Q: The target is a GNAT family acetyltransferase from Bacillota, possibly one domain of it: MIESAKISLNFVKKEPFTGSYKGMRYRLHKGEDEIVTTVWPEPFCYEKTADELKTVKKFELTPEGKEEAVKWLNEEYESHFVRKL

The starting binder is a 125-residue nanobody: QVQLVESGGGLVQAGGSLRLSCAASGSSVKLALMGWYRQAPGKQRELVAAISYKGRTKYADSVKGRFTISRGNAKNTVYLQMNSLSVEDTAVYYCAASETYYPRGVDYEAGYNYWGQGTQVTVSS

Backbone model:
């Protein structure tokens, strides 16, 4: 699972944070006064991935909002990216 | 606790115009997707128009060129400008919203988390 402790809110306030988890790519970045959280399937980076592949949810720009964003990343992984055996 | 409140419905003659408004309260963030559905008597509820947090729009084919969805200055406020109305536009119009933007699911009704109570639009001939 994606671990909240490895994602710094202070970093997200300054720069986009990107990562990957088992075929799901994700990005957290600061919007106007919010965390904009994006997921999309591999193999391309954010800039090379068509917008039609990007699922987006927004959270408060607070420690609690970051926790909710990571919870959502794990829910999206389980719902849409889990590989079948 | 997001709550959606519609306004602007009513009776209008065919060929006329109406502007619907919807305001969302209870969200501290800009909702990822907002839109309008309508349900005419005896019919399934259908998408009319939707607008994303980035301003990307989608319209039902039956309203293209006549209806315009836009965001207002206030956070989480949308409008539906309805021009050249006909009796077939008579329906209850519902504001709908989602915290999540699913790019391929904009017209997927189950993807909308929040719904207003609806406002009646009646077009007389």
């Amino acid at each position: 699972m994606i671990e909240s402790a490895k994602i710094s809110l202070n970093f997200v306030k300054k720069e986009p944070f990107t990562g990957s988890y088992k075929g799901m790519r994700y990005r957290l970045h600061k919007g106007e006064d919010e965390i904009v959280t994006t997921v999309w399937p591999e193999p391309f980076c954010y800039e090379k991935t068509a917008d039609e592949l990007k699922t987006v949810k927004k959270f408060e720009l607070t420690p609690e909002g970051k926790e909710e964003a990571v919870k959502w990343l794990n829910e999206e992984y389980e719902s849409h990216f889990v590989r079948k055996l | 606790q997001v709550q959606l409140v519609e306004s602007g419905g009513g009776l209008v003659q065919a060929g006329g115009s109406l502007r619907l408004s919807c305001a969302a309260s209870g969200s501290s963030v800009k909702l990822a997707l907002m839109g309008w559905y309508r349900q005419a008597p005896g019919k399934q509820r259908e998408l009319v128009a939707a607008i994303s947090y980035k301003g990307r729009t989608k319209y039902a084919d039956s309203v293209k060129g006549r209806f315009t969805i836009s965001r207002g200055n206030a956070k989480n406020t949308v409008y539906l400008q309805m021009n050249s109305l006909s009796v077939e536009d008579t329906a209850v119009y519902y504001c709908a919203a989602s915290e999540t933007y699913y790019p391929r699911g904009v017209d997927y009704e189950a993807g909308y988390n929040y719904w207003g109570q609806g406002t009646q639009v009646t077009v007389s001939s």

Where do they meet?

A: The site centres on a target strand running from K54 to F59. Around it lie the target's loop residues E34 and E60 and its helical residues Y46, D51, E52, L53, W72, E76 and H80. Numbering is sequential along each chain, with no antibody scheme. All structures and binding outcomes here are computed predictions, not measurements.

Q: Binder P103, in the CDR3 loop, rests against target E52 and K54. Does P103L disrupt association?

A: Yes, association is predicted to suffer. The mutant has no reliable placement, so its contacts are unknown. Proline's rigid ring may hold the loop in a shape that leucine cannot maintain.

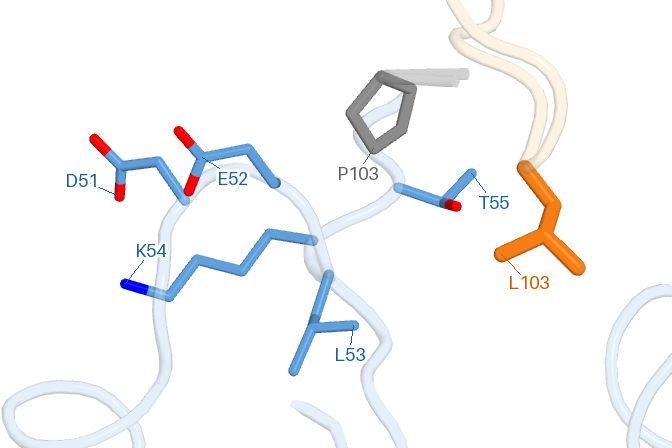
P103L is laid onto the earlier pose, with the old side chain gray, the new one orange and target D51, E52, L53, K54 and T55 blue. Only one of the repeated predictions is pictured each time, with dashes for its possible hydrogen bonds; the text follows the consensus of the predictions, so the two can differ.

Q: Binder A110, also in CDR3, has no steady contact with the target. Is A110P an improvement?

A: No, it is a predicted step backward, and the pose becomes uncertain. Proline restricts the backbone, so it may distort CDR3 even from outside the interface.

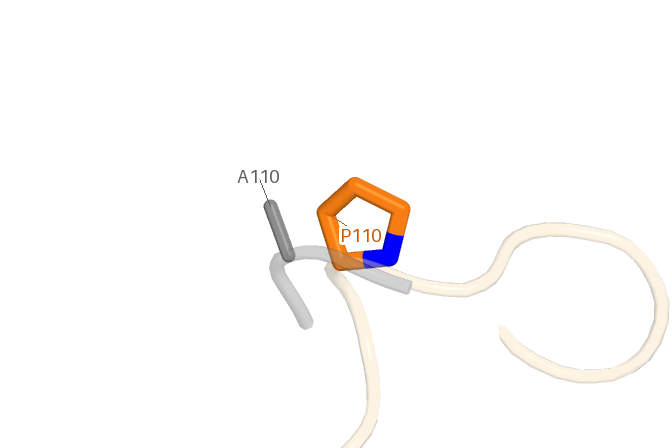
A110P is shown with no target residue near enough to draw.

Q: Binder K30, in CDR1, makes backbone hydrogen bonds with target E34 and K58. Is complex formation favoured or disfavoured by K30S?

A: Strongly favoured in the prediction, and this becomes the working design. Serine keeps the backbone bond to target E34 and adds side-chain hydrogen bonds to E34 and K58. Elsewhere, binder E99 stops packing against target K57, and binder K54 nears the like-charged target K54. The likely benefit is exchanging a long, positive side chain for a short, polar one beside target K58.

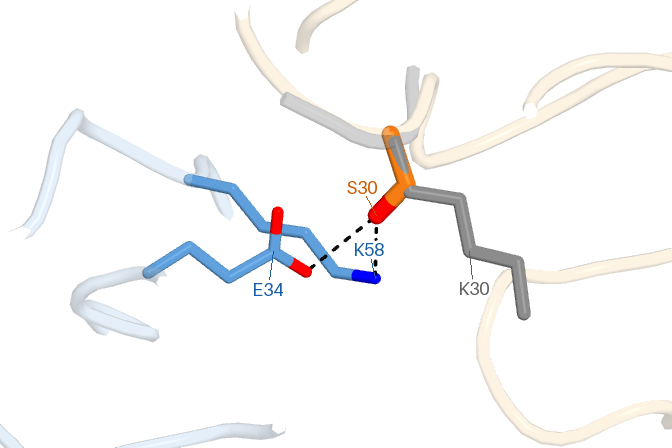
K30S is shown with target E34 and K58.

Q: Binder Y101, in CDR3, hydrogen-bonds backbone to backbone with target V56. Should I expect Y101L to leave binding intact, or change it?

A: Expect a change for the worse. Leucine keeps the backbone bond, so the contacts don't explain the loss.

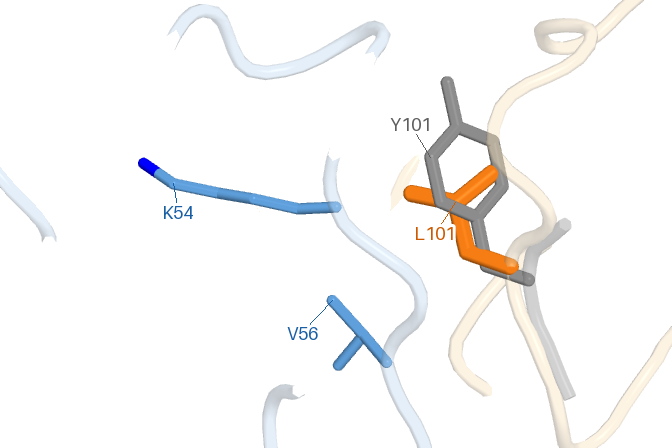
Y101L is shown with target K54 and V56.

Q: Judge Y101W, which puts a larger ring at that position opposite target V56: does binding drop?

A: Yes, predicted binding drops. The backbone bond survives, while binder S30 trades its hydrogen bond to target K58 for packing. An aromatic ring alone apparently cannot stand in for tyrosine.

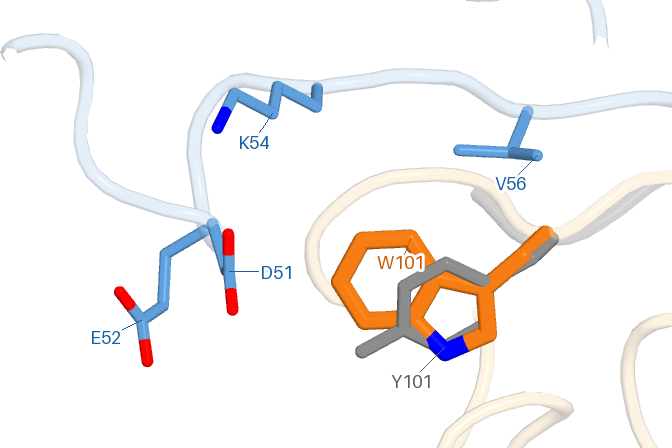
Y101W is shown with target D51, E52, K54 and V56.

Q: Binder S28, in CDR1, lies against target E60 and hydrogen-bonds to it. Would S28N disrupt binding?

A: No, modelled binding looks undisturbed. Asparagine makes the same contacts, and binder T100 settles against target W72. Either small polar residue seems to suit the glutamate. The working design keeps serine.

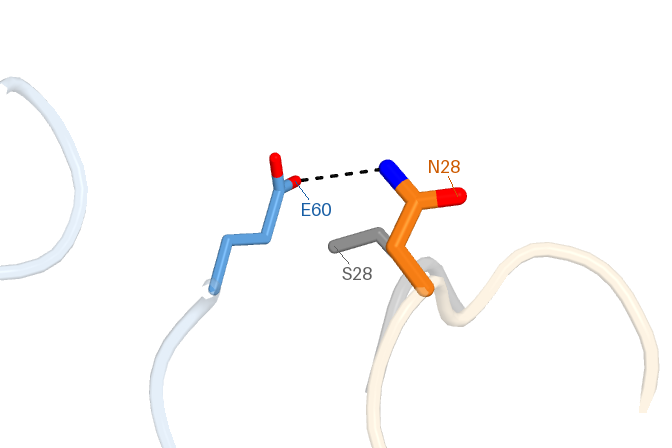
S28N is shown with target E60.

Q: Binder E99, in CDR3, now only grazes target V56, K57 and K58. Does E99R disrupt association?

A: Yes, predicted association is severely disrupted, and no dependable pose emerges. The replacement brings a bulky positive group toward two target lysines, so repulsion and crowding are both plausible.

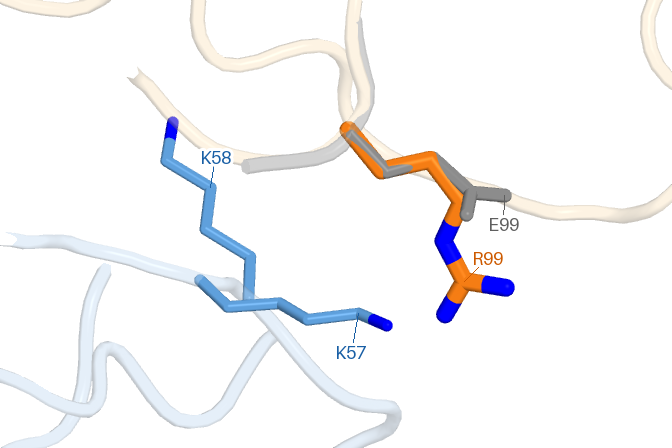
E99R is laid onto the earlier pose beside target K57 and K58.

Q: Back at binder Y101, with its backbone bond to target V56, is Y101E an improvement over the working design?

A: No, it is a computed step backward. The bond persists, binder Y53 gains packing with target V36, and binder K54 hydrogen-bonds to target Y46. Those gains don't account for the result. Since leucine, tryptophan and glutamate all fall short, tyrosine's particular shape may support the loop.

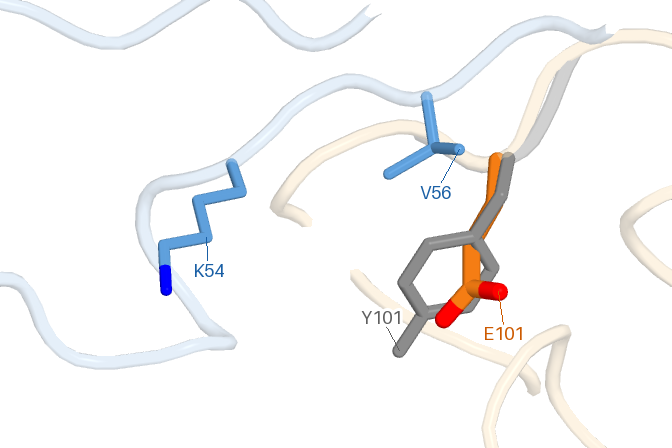
Y101E is shown with target K54 and V56.

Q: Next door, binder Y102 leans on target T55 and E76 and hydrogen-bonds to E76. Does Y102G favour or disfavour complex formation?

A: The prediction disfavours it. Glycine merely brushes target K54 and T55. Binder V29 and E99 gain packing with target E34 and K57 respectively, and the two chains' K54 residues move apart. That probably cannot repay the loss of tyrosine's ring and hydroxyl.

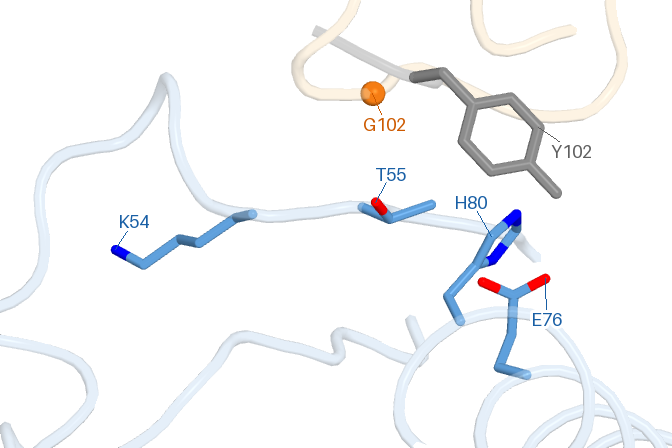
Y102G is shown with target K54, T55, E76 and H80.

Q: Binder T100, in CDR3, lightly touches target T55, V56, K57 and W72. Should T100Q leave binding intact, or change it?

A: It is predicted to change it for the worse. Glutamine packs against target K57 and W72 and hydrogen-bonds to W72, while binder E99 gains a backbone bond with target K58. The added contacts don't explain the decline, though fitting a longer side chain might strain the loop.

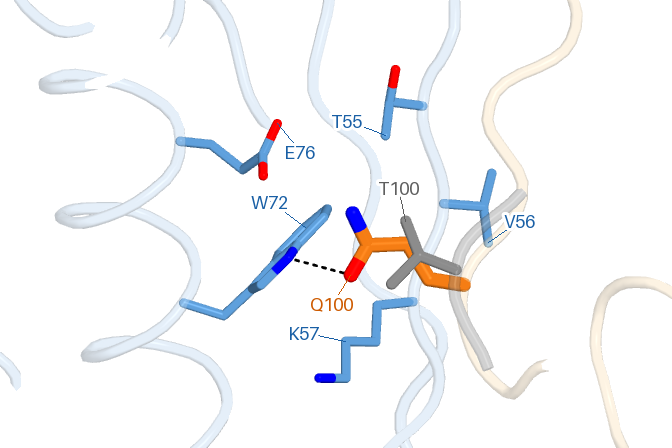
T100Q is shown with target T55, V56, K57, W72 and E76.

Q: Binder G105, in CDR3, makes no lasting target contact. Judge G105R: does binding drop?

A: No, predicted binding climbs, and G105R joins K30S in the working design. Arginine only skims target H80, but binder T100 now packs against target W72, and binder K54 no longer sits close to target K54. The benefit may be indirect, with the loop steadier once a flexible glycine is gone.

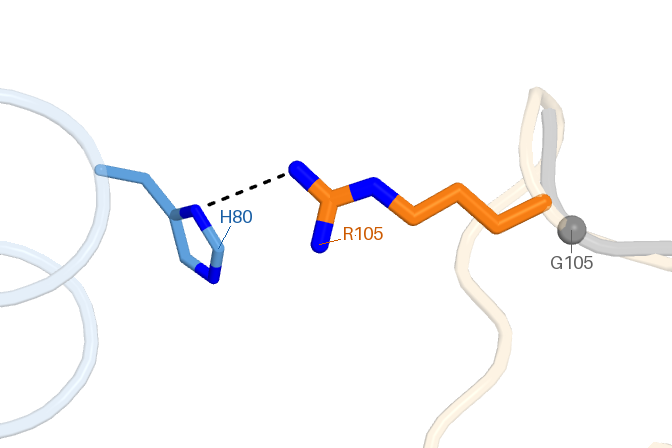
G105R is shown with target H80.

Q: Binder A32, in CDR1, just reaches target V56. Would A32L disrupt binding?

A: Yes, modelled binding is badly disrupted, and the mutant cannot be placed with confidence. There is probably too little room for leucine's branched side chain.

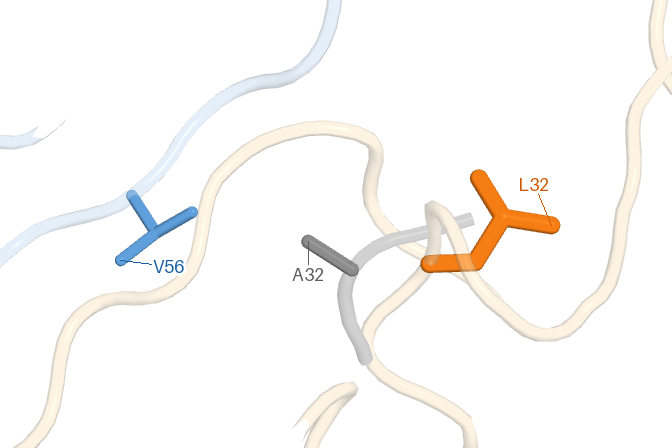
A32L is laid onto the earlier pose beside target V56.

Q: Does A32P, at that same light contact with target V56, disrupt association?

A: No, association is predicted to be promoted, and the working design takes on A32P. Proline touches target V56 just as lightly, so new contacts aren't the explanation. It is more compact than leucine and may fix CDR1 in a useful shape.

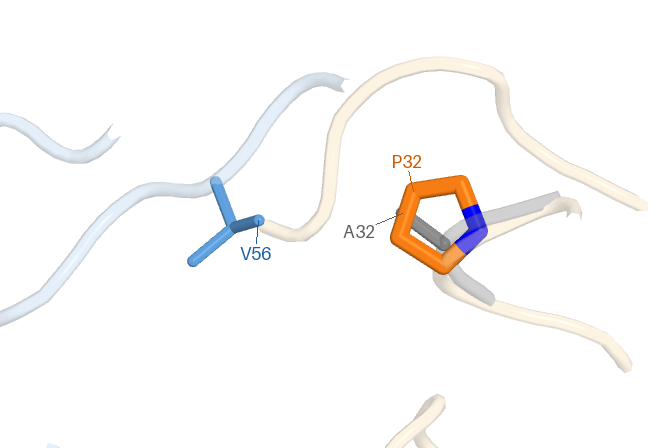
A32P is shown with target V56.

Q: In this working design, binder E99 forms a salt bridge with target K57. Is E99W an improvement?

A: No, it is a large predicted step backward. Tryptophan loses the bridge, instead packing against target K58 and pairing with its backbone. Binder S30 and P32 also gain contacts with that lysine, and binder K75 bridges to target E32. Meanwhile binder S28 lets go of target E60, and binder V29 of target F59. Like arginine, tryptophan removes the negative charge and adds bulk, which here seems to shift CDR1.

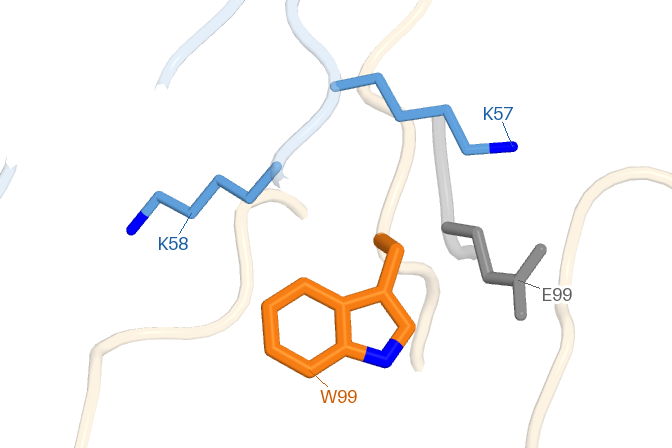
E99W is shown with target K57 and K58.

Q: Binder Y102 now lies against target T55, E76 and H80, still hydrogen-bonded to E76. Is complex formation favoured or disfavoured by Y102L?

A: Disfavoured, by prediction. Leucine sits against target L53 and K54 instead. Binder E99 and T100 gain packing with target K57, binder P103 shifts from target K54 to D51, and binder K54 loses a salt bridge it has to target D51 in the working design. Hydrophobic bulk apparently cannot replace tyrosine's reach to the helix.

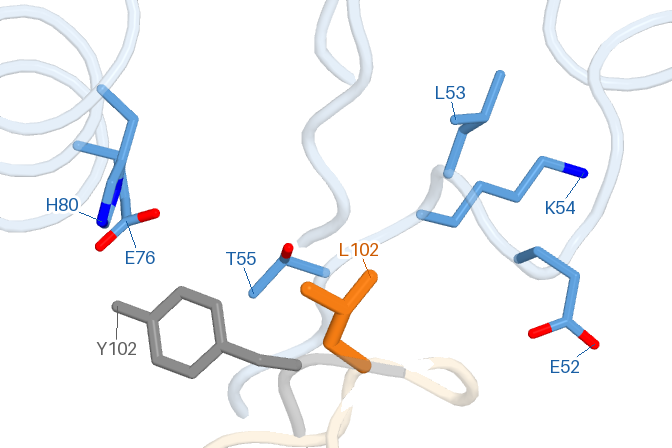
Y102L is shown with target E52, L53, K54, T55, E76 and H80.

Q: Binder Y53, in CDR2, rests on target V56 and K58. Should I expect Y53D to leave binding intact, or change it?

A: Expect it to stay about intact. Aspartate forms a salt bridge with target K58, and binder K54 gains a hydrogen bond to target Y46. Charge pairing seems to offset the lost packing. The working design retains tyrosine.

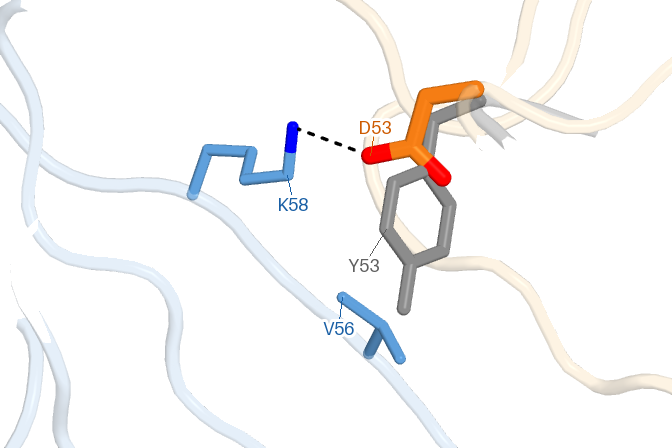
Y53D is shown with target V56 and K58.

Q: Judge Y102T, which replaces the ring lying against target T55, E76 and H80: does binding drop?

A: Yes, computed binding drops. Threonine hydrogen-bonds to target T55, the neighbouring contacts rearrange as with leucine, and binder T100 also loses its packing with target W72. Glycine, leucine and threonine all forfeit the contact with target E76, which suggests that it matters.

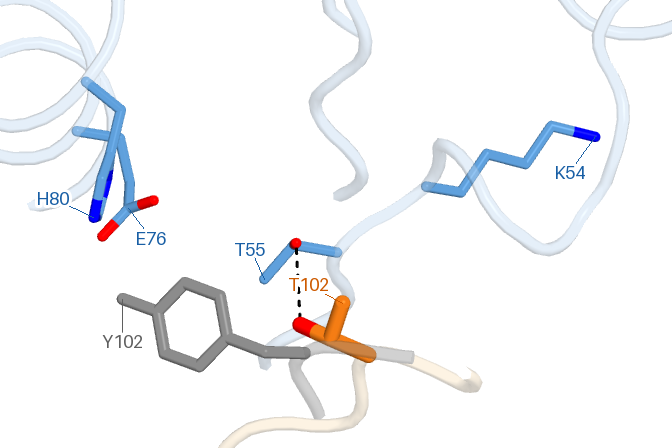
Y102T is shown with target K54, T55, E76 and H80.

Q: Binder S30 hydrogen-bonds to target E34 and K58. Would S30N disrupt binding?

A: No, predicted binding looks undisturbed, and serine stays. Asparagine makes backbone bonds to both residues, although binder V29 loses packing with target E60 and binder K54 its bridge to target D51. The original lysine has those same backbone bonds, so shedding its length or charge probably matters more than serine's extra bonds.

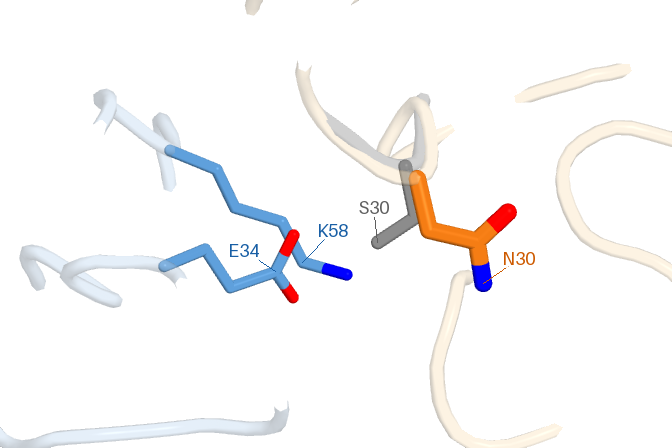
S30N is shown with target E34 and K58.

Q: Binder R56, in CDR2, forms a salt bridge with target E52. Does R56K disrupt association?

A: No, modelled association is essentially unaffected. Lysine holds no steady target contact, which suggests that this bridge contributes little. The working design keeps arginine.

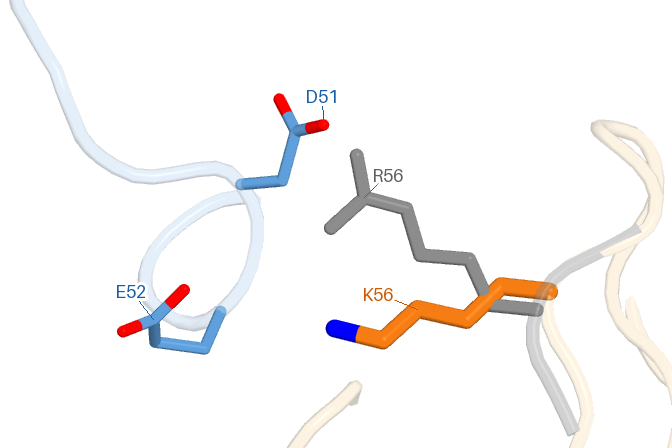
R56K is shown with target D51 and E52.

Q: Which design comes out best overall?

A: K30S+A32P+G105R, which has a confidently modelled interface and is predicted to bind far better than the start. Its sequence is: QVQLVESGGGLVQAGGSLRLSCAASGSSVSLPLMGWYRQAPGKQRELVAAISYKGRTKYADSVKGRFTISRGNAKNTVYLQMNSLSVEDTAVYYCAASETYYPRRVDYEAGYNYWGQGTQVTVSS

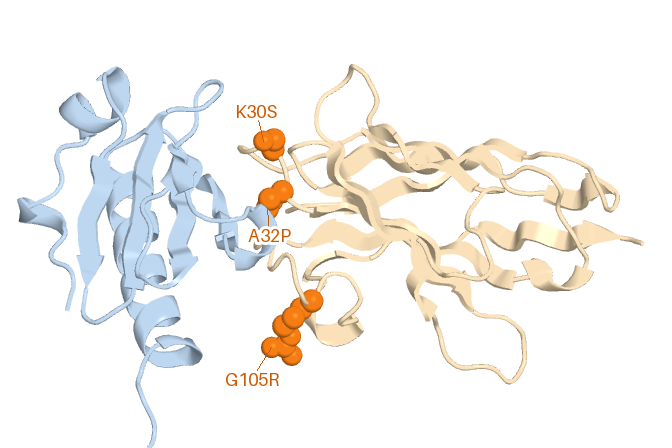
The final complex is shown with the target pale blue, the binder pale orange and the side chains of K30S+A32P+G105R as orange spheres.

Q: What does this target want from a binder?

A: The predictions favour a CDR3 that pairs with the target's lysine-rich strand and reaches the nearby helix. That means glutamate at binder position 99 facing target K57, a compact threonine at 100 against target W72, tyrosine at 101 with its backbone bonded to target V56, tyrosine at 102 reaching target E76 and H80, and proline at 103. Arginine is preferred to glycine at binder position 105, despite little direct contact.

In CDR1, they favour small polar residues at 28 and 30, facing target E60, E34 and K58, with binder V29 packed between them and proline at 32. CDR2 looks more tolerant, accepting tyrosine or aspartate at 53 and arginine or lysine at 56.

On the binder, the predictions argue most strongly against lysine at 30, leucine at 32, and arginine or tryptophan at 99. They also discourage glutamine at 100, leucine at 103, proline at 110 and every replacement tried for Y101 or Y102. Extra contacts alone do not ensure better predicted binding; side-chain size, charge and loop shape appear to count as well.